# An antibody Fv against a bacterial DUF4911 protein

The starting design was an antibody Fv that sat against a mostly helical face of a bacterial DUF4911 domain-containing protein. Structures and outcomes here are model predictions, so experiments might show different effects on binding.

Target: MPINETKIYHIKVIRNDISYLRWTIESYDGMAVVSTLDPKAALLEIKVAAGCENIFINLIRSLIQHEHIQIDLGCNIL

Starting design: VH: EVKLLESGPGLVAPSESLSITCTISGFSSEFAILSWIRQPPGKGLEWLGVIKPAKKADFNSLFKSRLSITRDNSKSQVFLEMDSLQTDDTAMYYCAKLSKNFSFAYWGQGTSVTVSS VL: EIVMTQSPKFMSTSIGDRVNITCKATQNIQNEVTWYQQKPGQSPQALIFLESKRATGVPARFTGSGSGTDFTLTINNVKSEDLADYFCLQQSFFTSTFGSGTKLEIK

This is the structural model for those sequences.
Amino acid sequence: MPINETKIYHIKVIRNDISYLRWTIESYDGMAVVSTLDPKAALLEIKVAAGCENIFINLIRSLIQHEHIQIDLGCNIL
Amino acid sequence: EVKLLESGPGLVAPSESLSITCTISGFSSEFAILSWIRQPPGKGLEWLGVIKPAKKADFNSLFKSRLSITRDNSKSQVFLEMDSLQTDDTAMYYCAKLSKNFSFAYWGQGTSVTVSS
Amino acid sequence: EIVMTQSPKFMSTSIGDRVNITCKATQNIQNEVTWYQQKPGQSPQALIFLESKRATGVPARFTGSGSGTDFTLTINNVKSEDLADYFCLQQSFFTSTFGSGTKLEIK
């Protein structure tokens, strides 16, 4: 069985945005799972299924551009 | 600026079907999480269901058998369909967009639907 | 399915008073509770999100509190413009449940 790798993203956001981000990202059936690594720092781990990277990146861009959500991608490659 | 506008039939006969359109402007509809909410005259708010960006709707279990929520992103529209209307389905029908504050920050003005013979 | 029991249904109060409106969930829920104000003839507007955070432009006299099953909206120093219906909202698992509503009247 061929395995495409799950892509893992670490992002930092404003704490009040965690719930909306989780709902928005997880509203795509099977695209991604969001875990809170550090609730104080609002550091999130997002595991994106293989083949869903473009959808995920486009969603992140929309959240930043159209909803003005502050998302620090750190060293993550877009 | 995000705007939502409901458009519906106004008057519907009992046992007939309802179709309401929510038109979205100022935001890409493909990323929107939208709910339908109604308010019978003089009564409270009732959440009917939600349409999510990529996939399925989820519904209030009390209405699930009668509801369909679909979207057409090329037209920036979301549709509510409800079957087998009765007089107690008379209400103001709203679409509302979930926003970054984890709240419905944007509501349409609503469209009034009366179920009467 | 979670039911939000909101009380009181009606409240008549005087300018300057303190008002408490409560919602009780049928089971423990996260602090993803929102309070809405609906003035006559208008669509609802968010007041409090994530149980205790004020939405932009909401005066400090509106506060939210609670956890678990019990949630409270408090209006301190009630003003005439606070004449409205108030609703709590619970959101989880892509479903939402409104409380039955509270009509606030000013004497």

Numbering is sequential along each chain. Antibody residues are marked heavy or light, and unmarked residues are the target's.

At the center, heavy L98 and heavy F102 lay against Y20 and W23, with light Q91 and light F94 also meeting W23. CDR-H2 followed S27, Y28 and D29, while CDR-H1 reached L59, S62 and their neighbors. Heavy K97 formed a salt bridge with E67, and light E32 formed one with R22.

## CDR-H2 beside Y28

The first swap, heavy P53L, replaced a proline that rested on Y28. It was predicted to stabilize the complex and became the working design. The leucine kept Y28, reached T24, S27 and L59, and made a backbone hydrogen bond to S27. Leucine probably helped through its longer hydrophobic reach and the backbone NH that proline lacks.

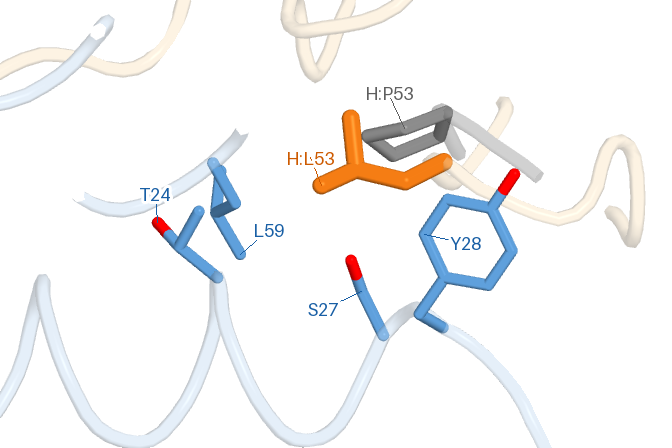
Heavy P53L with T24, S27, Y28 and L59, showing the old side chain in gray, the new one in orange and target residues in blue. Here and below, any dashes link polar atoms that lie close in one sampled model; the text counts only contacts that most of the models share.

## Around Y20, W23 and S27

The next design combined heavy I33H and heavy S99L, where isoleucine had touched T24 and serine had grazed Y20 and E67. The pair was predicted to destabilize the complex severely. The Fv could not be placed reliably, and neither swap could be singled out.

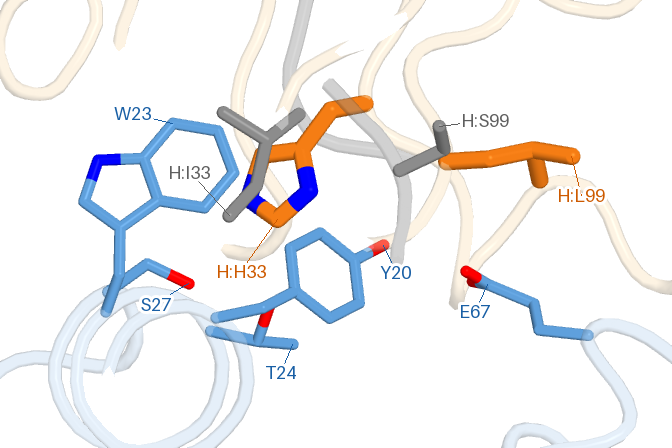
Heavy I33H and heavy S99L with Y20, W23, T24, S27 and E67.

Heavy S99L, at the fringe of Y20 and E67, was then paired with heavy S103D, whose serine had no lasting target contact. Strong destabilization was predicted, again without a trustworthy arrangement to inspect.

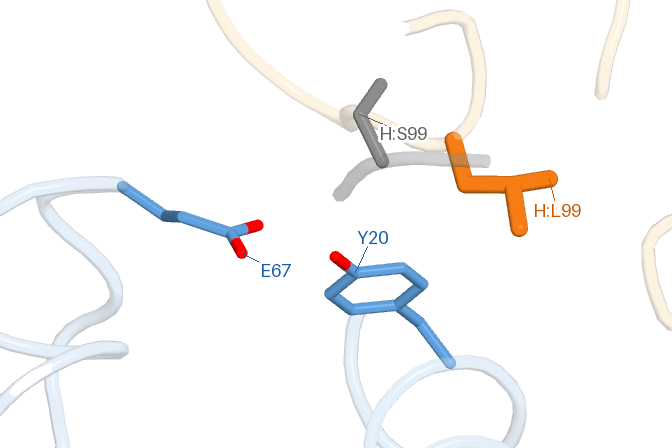
Heavy S99L with Y20 and E67.

Next, heavy S99L alone replaced that lightly contacting serine. It too was predicted to destabilize the complex greatly, so this swap sufficed for a large loss. The binding geometry remained uncertain, but a small polar residue may be needed to shape CDR-H3.

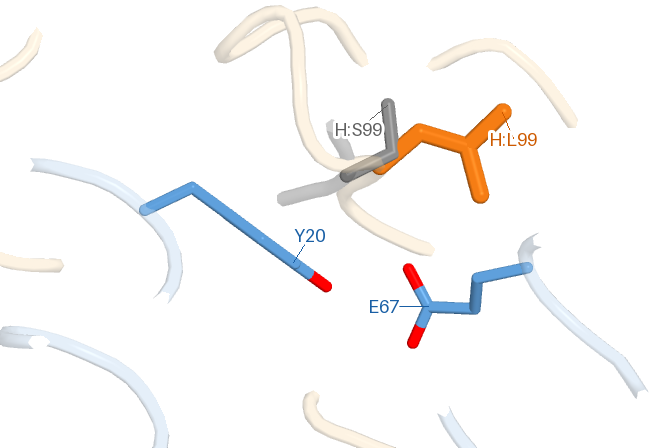
Heavy S99L with Y20 and E67.

Heavy K52N changed a lysine that leaned on S27. The prediction was a far less stable complex, with no dependable placement. Asparagine may lack the necessary reach or positive charge near the acidic E26 and D29.

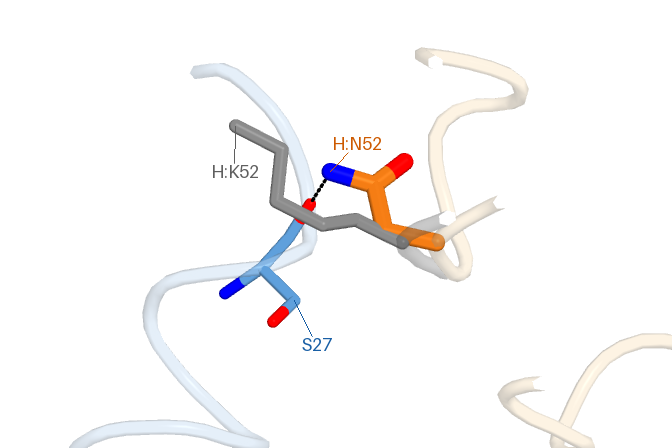
Heavy K52N with S27.

Another design joined heavy S99L, beside Y20 and E67, to light F94P, removing a ring that covered W23, E26 and S27. It was predicted to destabilize the complex heavily, and its position was unresolved. Since heavy S99L did that alone, little could be inferred about the proline.

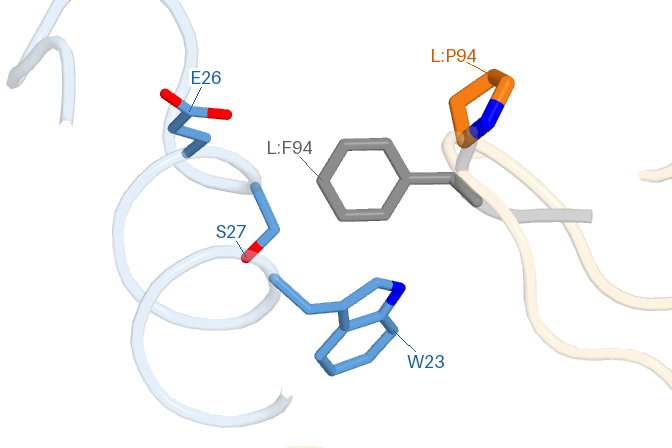
Light F94P with W23, E26 and S27.

Heavy K100Y and light F94Y came together. The lysine had touched I69 and hydrogen-bonded to the H68 backbone, while the phenylalanine had met W23, E26 and S27. The complex was predicted to be much less stable. Heavy Y100 contacted Y20 and I69 without that bond, and light Y94 only skimmed W23 and E26. Losing a positive charge near E67 could have mattered, but neither swap was isolated.

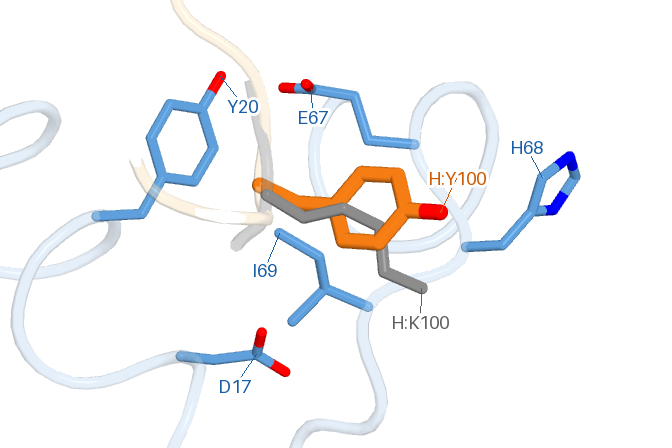
Heavy K100Y with D17, Y20, E67, H68 and I69.

Heavy I33H by itself replaced the isoleucine against T24 and was predicted to destabilize the complex sharply. The histidine touched W23, T24 and S27 and hydrogen-bonded to S27. However, heavy K52 lost S27, and heavy L53 lost T24 and its backbone bond to S27. The polar ring apparently made its contacts at the expense of CDR-H2.

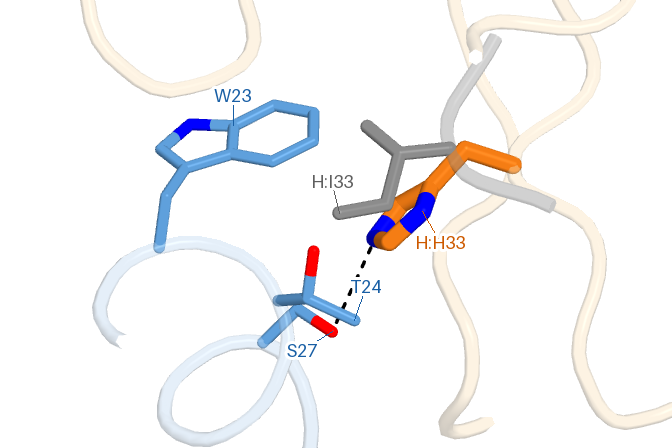
Heavy I33H with W23, T24 and S27.

## The rims near Y28 and S19

Heavy E30R and heavy A54G were introduced together. The glutamate had no persistent contact, while the alanine touched Y28 and shared a backbone hydrogen bond with S27. This design was predicted to stabilize the complex, and both swaps entered the working design. The arginine just brushed Y28, and the glycine kept the S27 bond but gave up Y28. These contacts do not explain the gain. A better charge match near D29 or an easier loop turn might, though the two contributions were not separated.

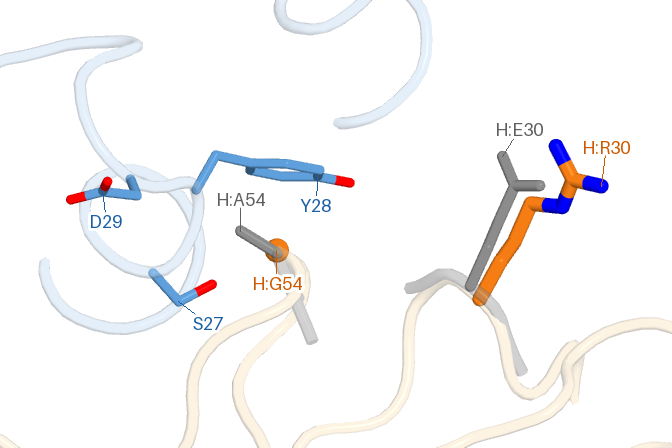
Heavy A54G and heavy E30R with S27, Y28 and D29.

Light E32R reversed the charge of a glutamate hydrogen-bonded to S19. Destabilization was predicted. The arginine found no consistent partner, heavy I33 left T24, and heavy L53 lost its S27 bond. A positive charge may sit poorly near R22, the glutamate's partner in the starting design.

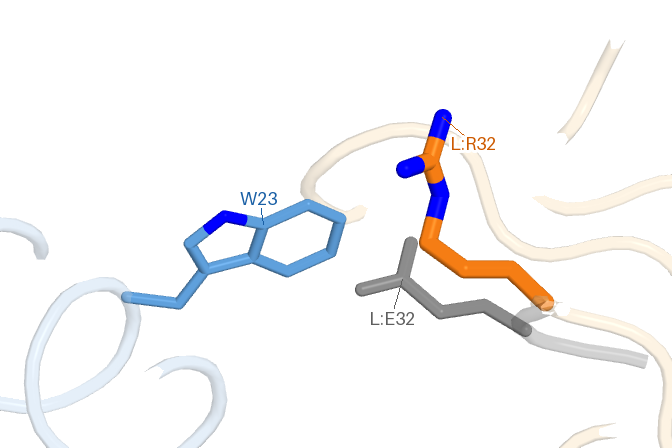
Light E32R with W23, with the old binder superimposed on the new pose.

## The heavy chain over Y20 and T24

On the updated working design, heavy I33H and heavy S99L again replaced the residues touching T24 and grazing Y20. They were predicted to destabilize the complex severely. The histidine contacted W23 and hydrogen-bonded to Y20 and T24, while the leucine still only grazed Y20. Heavy L53 lost its S27 bond, and heavy F31 lost L59.

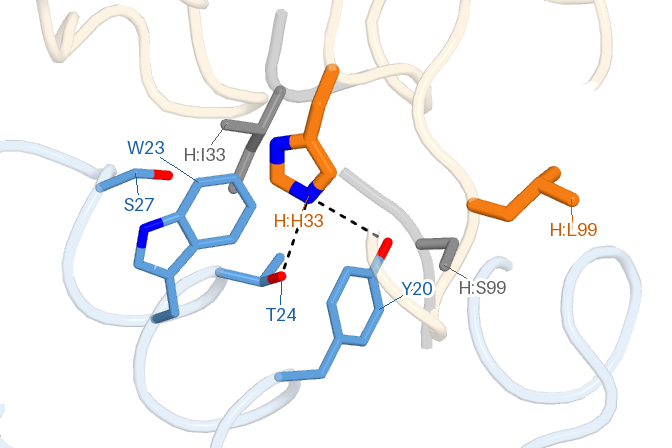
Heavy I33H and heavy S99L with Y20, W23, T24 and S27.

Heavy I33H was then tested alone at that T24 contact, and a large drop in stability was predicted. The histidine lay against Y20, W23 and T24, bonding to T24, but heavy F31 left N58 and L59, and the heavy L53 bond to S27 disappeared. Once more, the ring seemed to unsettle its neighbors.

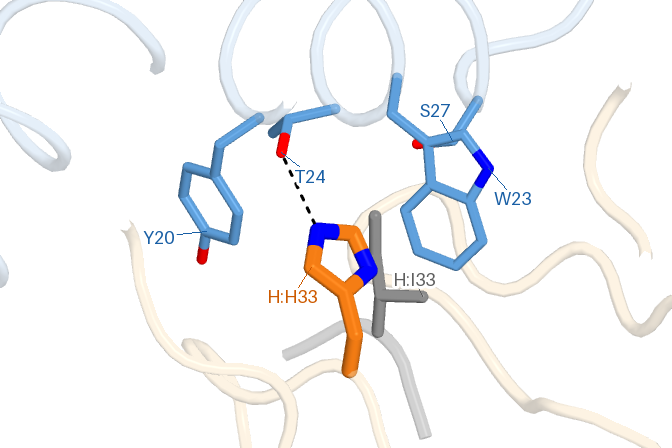
Heavy I33H with Y20, W23, T24 and S27.

## From S19 across to H66

Heavy S99L was combined with light E32R, changing the serine near Y20 and the glutamate bonded to S19. The complex was predicted to be strongly destabilized. The arginine bonded to S19, but the leucine gained nothing, heavy L98 lost Y20, and heavy L53 and heavy G54 lost their backbone bonds to S27. Each swap had been unfavorable alone, so both may have contributed.

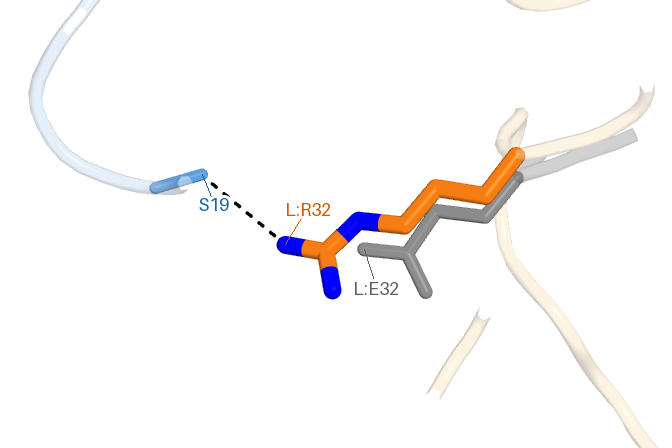
Light E32R with S19, with the old binder superimposed on the new pose.

Light E32R, at the S19 contact, next accompanied heavy S28P, whose serine had no regular target partner. This design was predicted to destabilize the complex. The proline reached H66 and the arginine bonded to S19, but heavy I33 lost T24 and heavy L53 lost S27. The result resembled light E32R alone, suggesting that the proline offered no rescue.

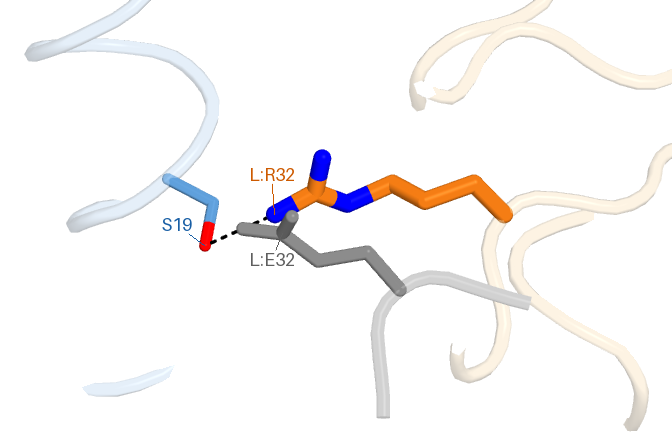
Light E32R with S19.

## W23 and its neighbors

Light F94P alone removed the ring lying across W23, E26 and S27. Predicted stability was essentially unchanged, and the working design stayed as it was. The proline only skimmed W23, but light F93 now met W23 and E26, perhaps compensating.

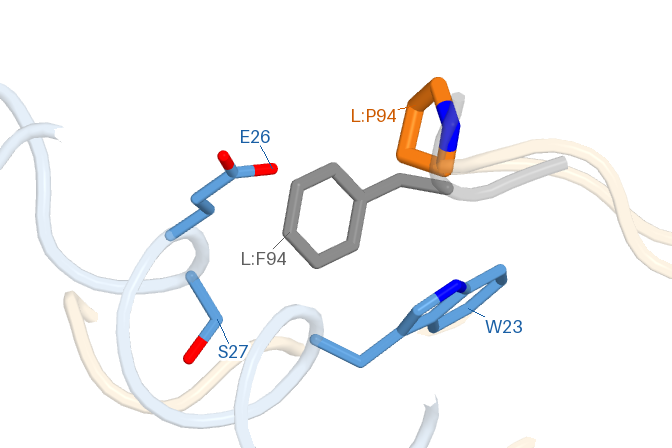
Light F94P with W23, E26 and S27.

Heavy S28P was paired with heavy L98V, changing a serine clear of the target and a leucine against Y20 and W23. The pair was predicted to destabilize the complex. Proline again reached H66, while valine kept only W23, and the bonds from heavy L53 to S27 and light E32 to S19 vanished. Valine may be too short to span both rings, although it was not tested alone.

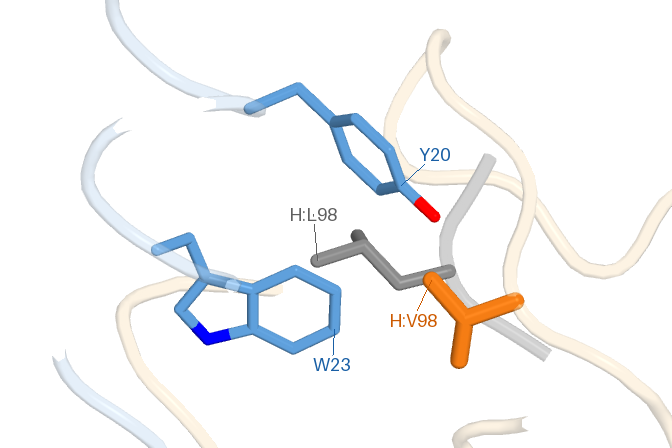
Heavy L98V with Y20 and W23.

Heavy K52R exchanged the lysine against S27 for another long, basic residue. It was predicted to leave stability about the same and was not kept. Arginine retained S27, though heavy G54 lost its backbone bond there. Set beside the asparagine result, this suggested that length, charge or both mattered.

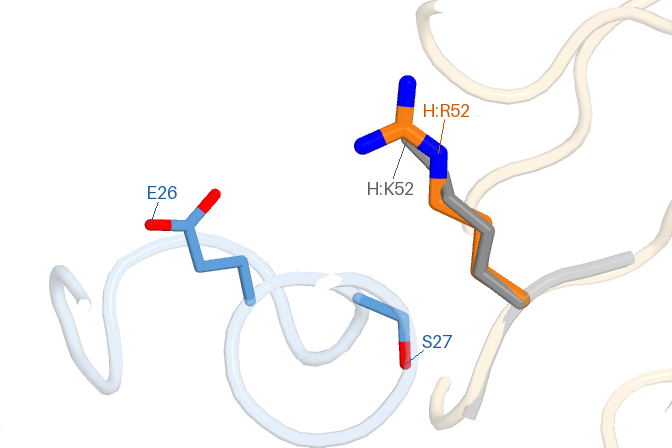
Heavy K52R with E26 and S27.

## What the target favors

The best design carried heavy P53L, heavy E30R and heavy A54G. It had a confidently modelled interface and was predicted to form a far more stable complex than the start.

Final design: VH: EVKLLESGPGLVAPSESLSITCTISGFSSRFAILSWIRQPPGKGLEWLGVIKLGKKADFNSLFKSRLSITRDNSKSQVFLEMDSLQTDDTAMYYCAKLSKNFSFAYWGQGTSVTVSS VL: EIVMTQSPKFMSTSIGDRVNITCKATQNIQNEVTWYQQKPGQSPQALIFLESKRATGVPARFTGSGSGTDFTLTINNVKSEDLADYFCLQQSFFTSTFGSGTKLEIK

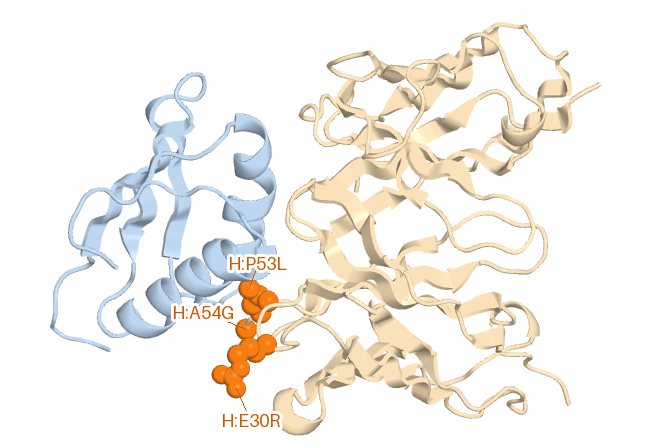
The whole final complex, with the target in pale blue, the binder in pale orange and side chains that differ from the start as orange spheres.

The predictions favor hydrophobic cover for Y20 and W23, supplied by heavy L98 and heavy F102, with heavy I33 against T24 and heavy F31 against L59. Along S27 and Y28, they favor leucine at heavy 53 and backbone hydrogen bonds from CDR-H2, with heavy R30 and heavy G54 supported only as a pair. Heavy 52 appears to need a long, basic side chain, and the final model paired heavy K56 with D29 and heavy K97 with E67. Near S19, glutamate is preferred to arginine at light 32, while light 94 tolerates proline.

The predictions argue against histidine at heavy 33, leucine at heavy 99 and asparagine at heavy 52, and less directly against shortening heavy L98 or placing tyrosines at both heavy 100 and light 94. They also discourage chasing extra contacts that pull CDR-H2 away from S27.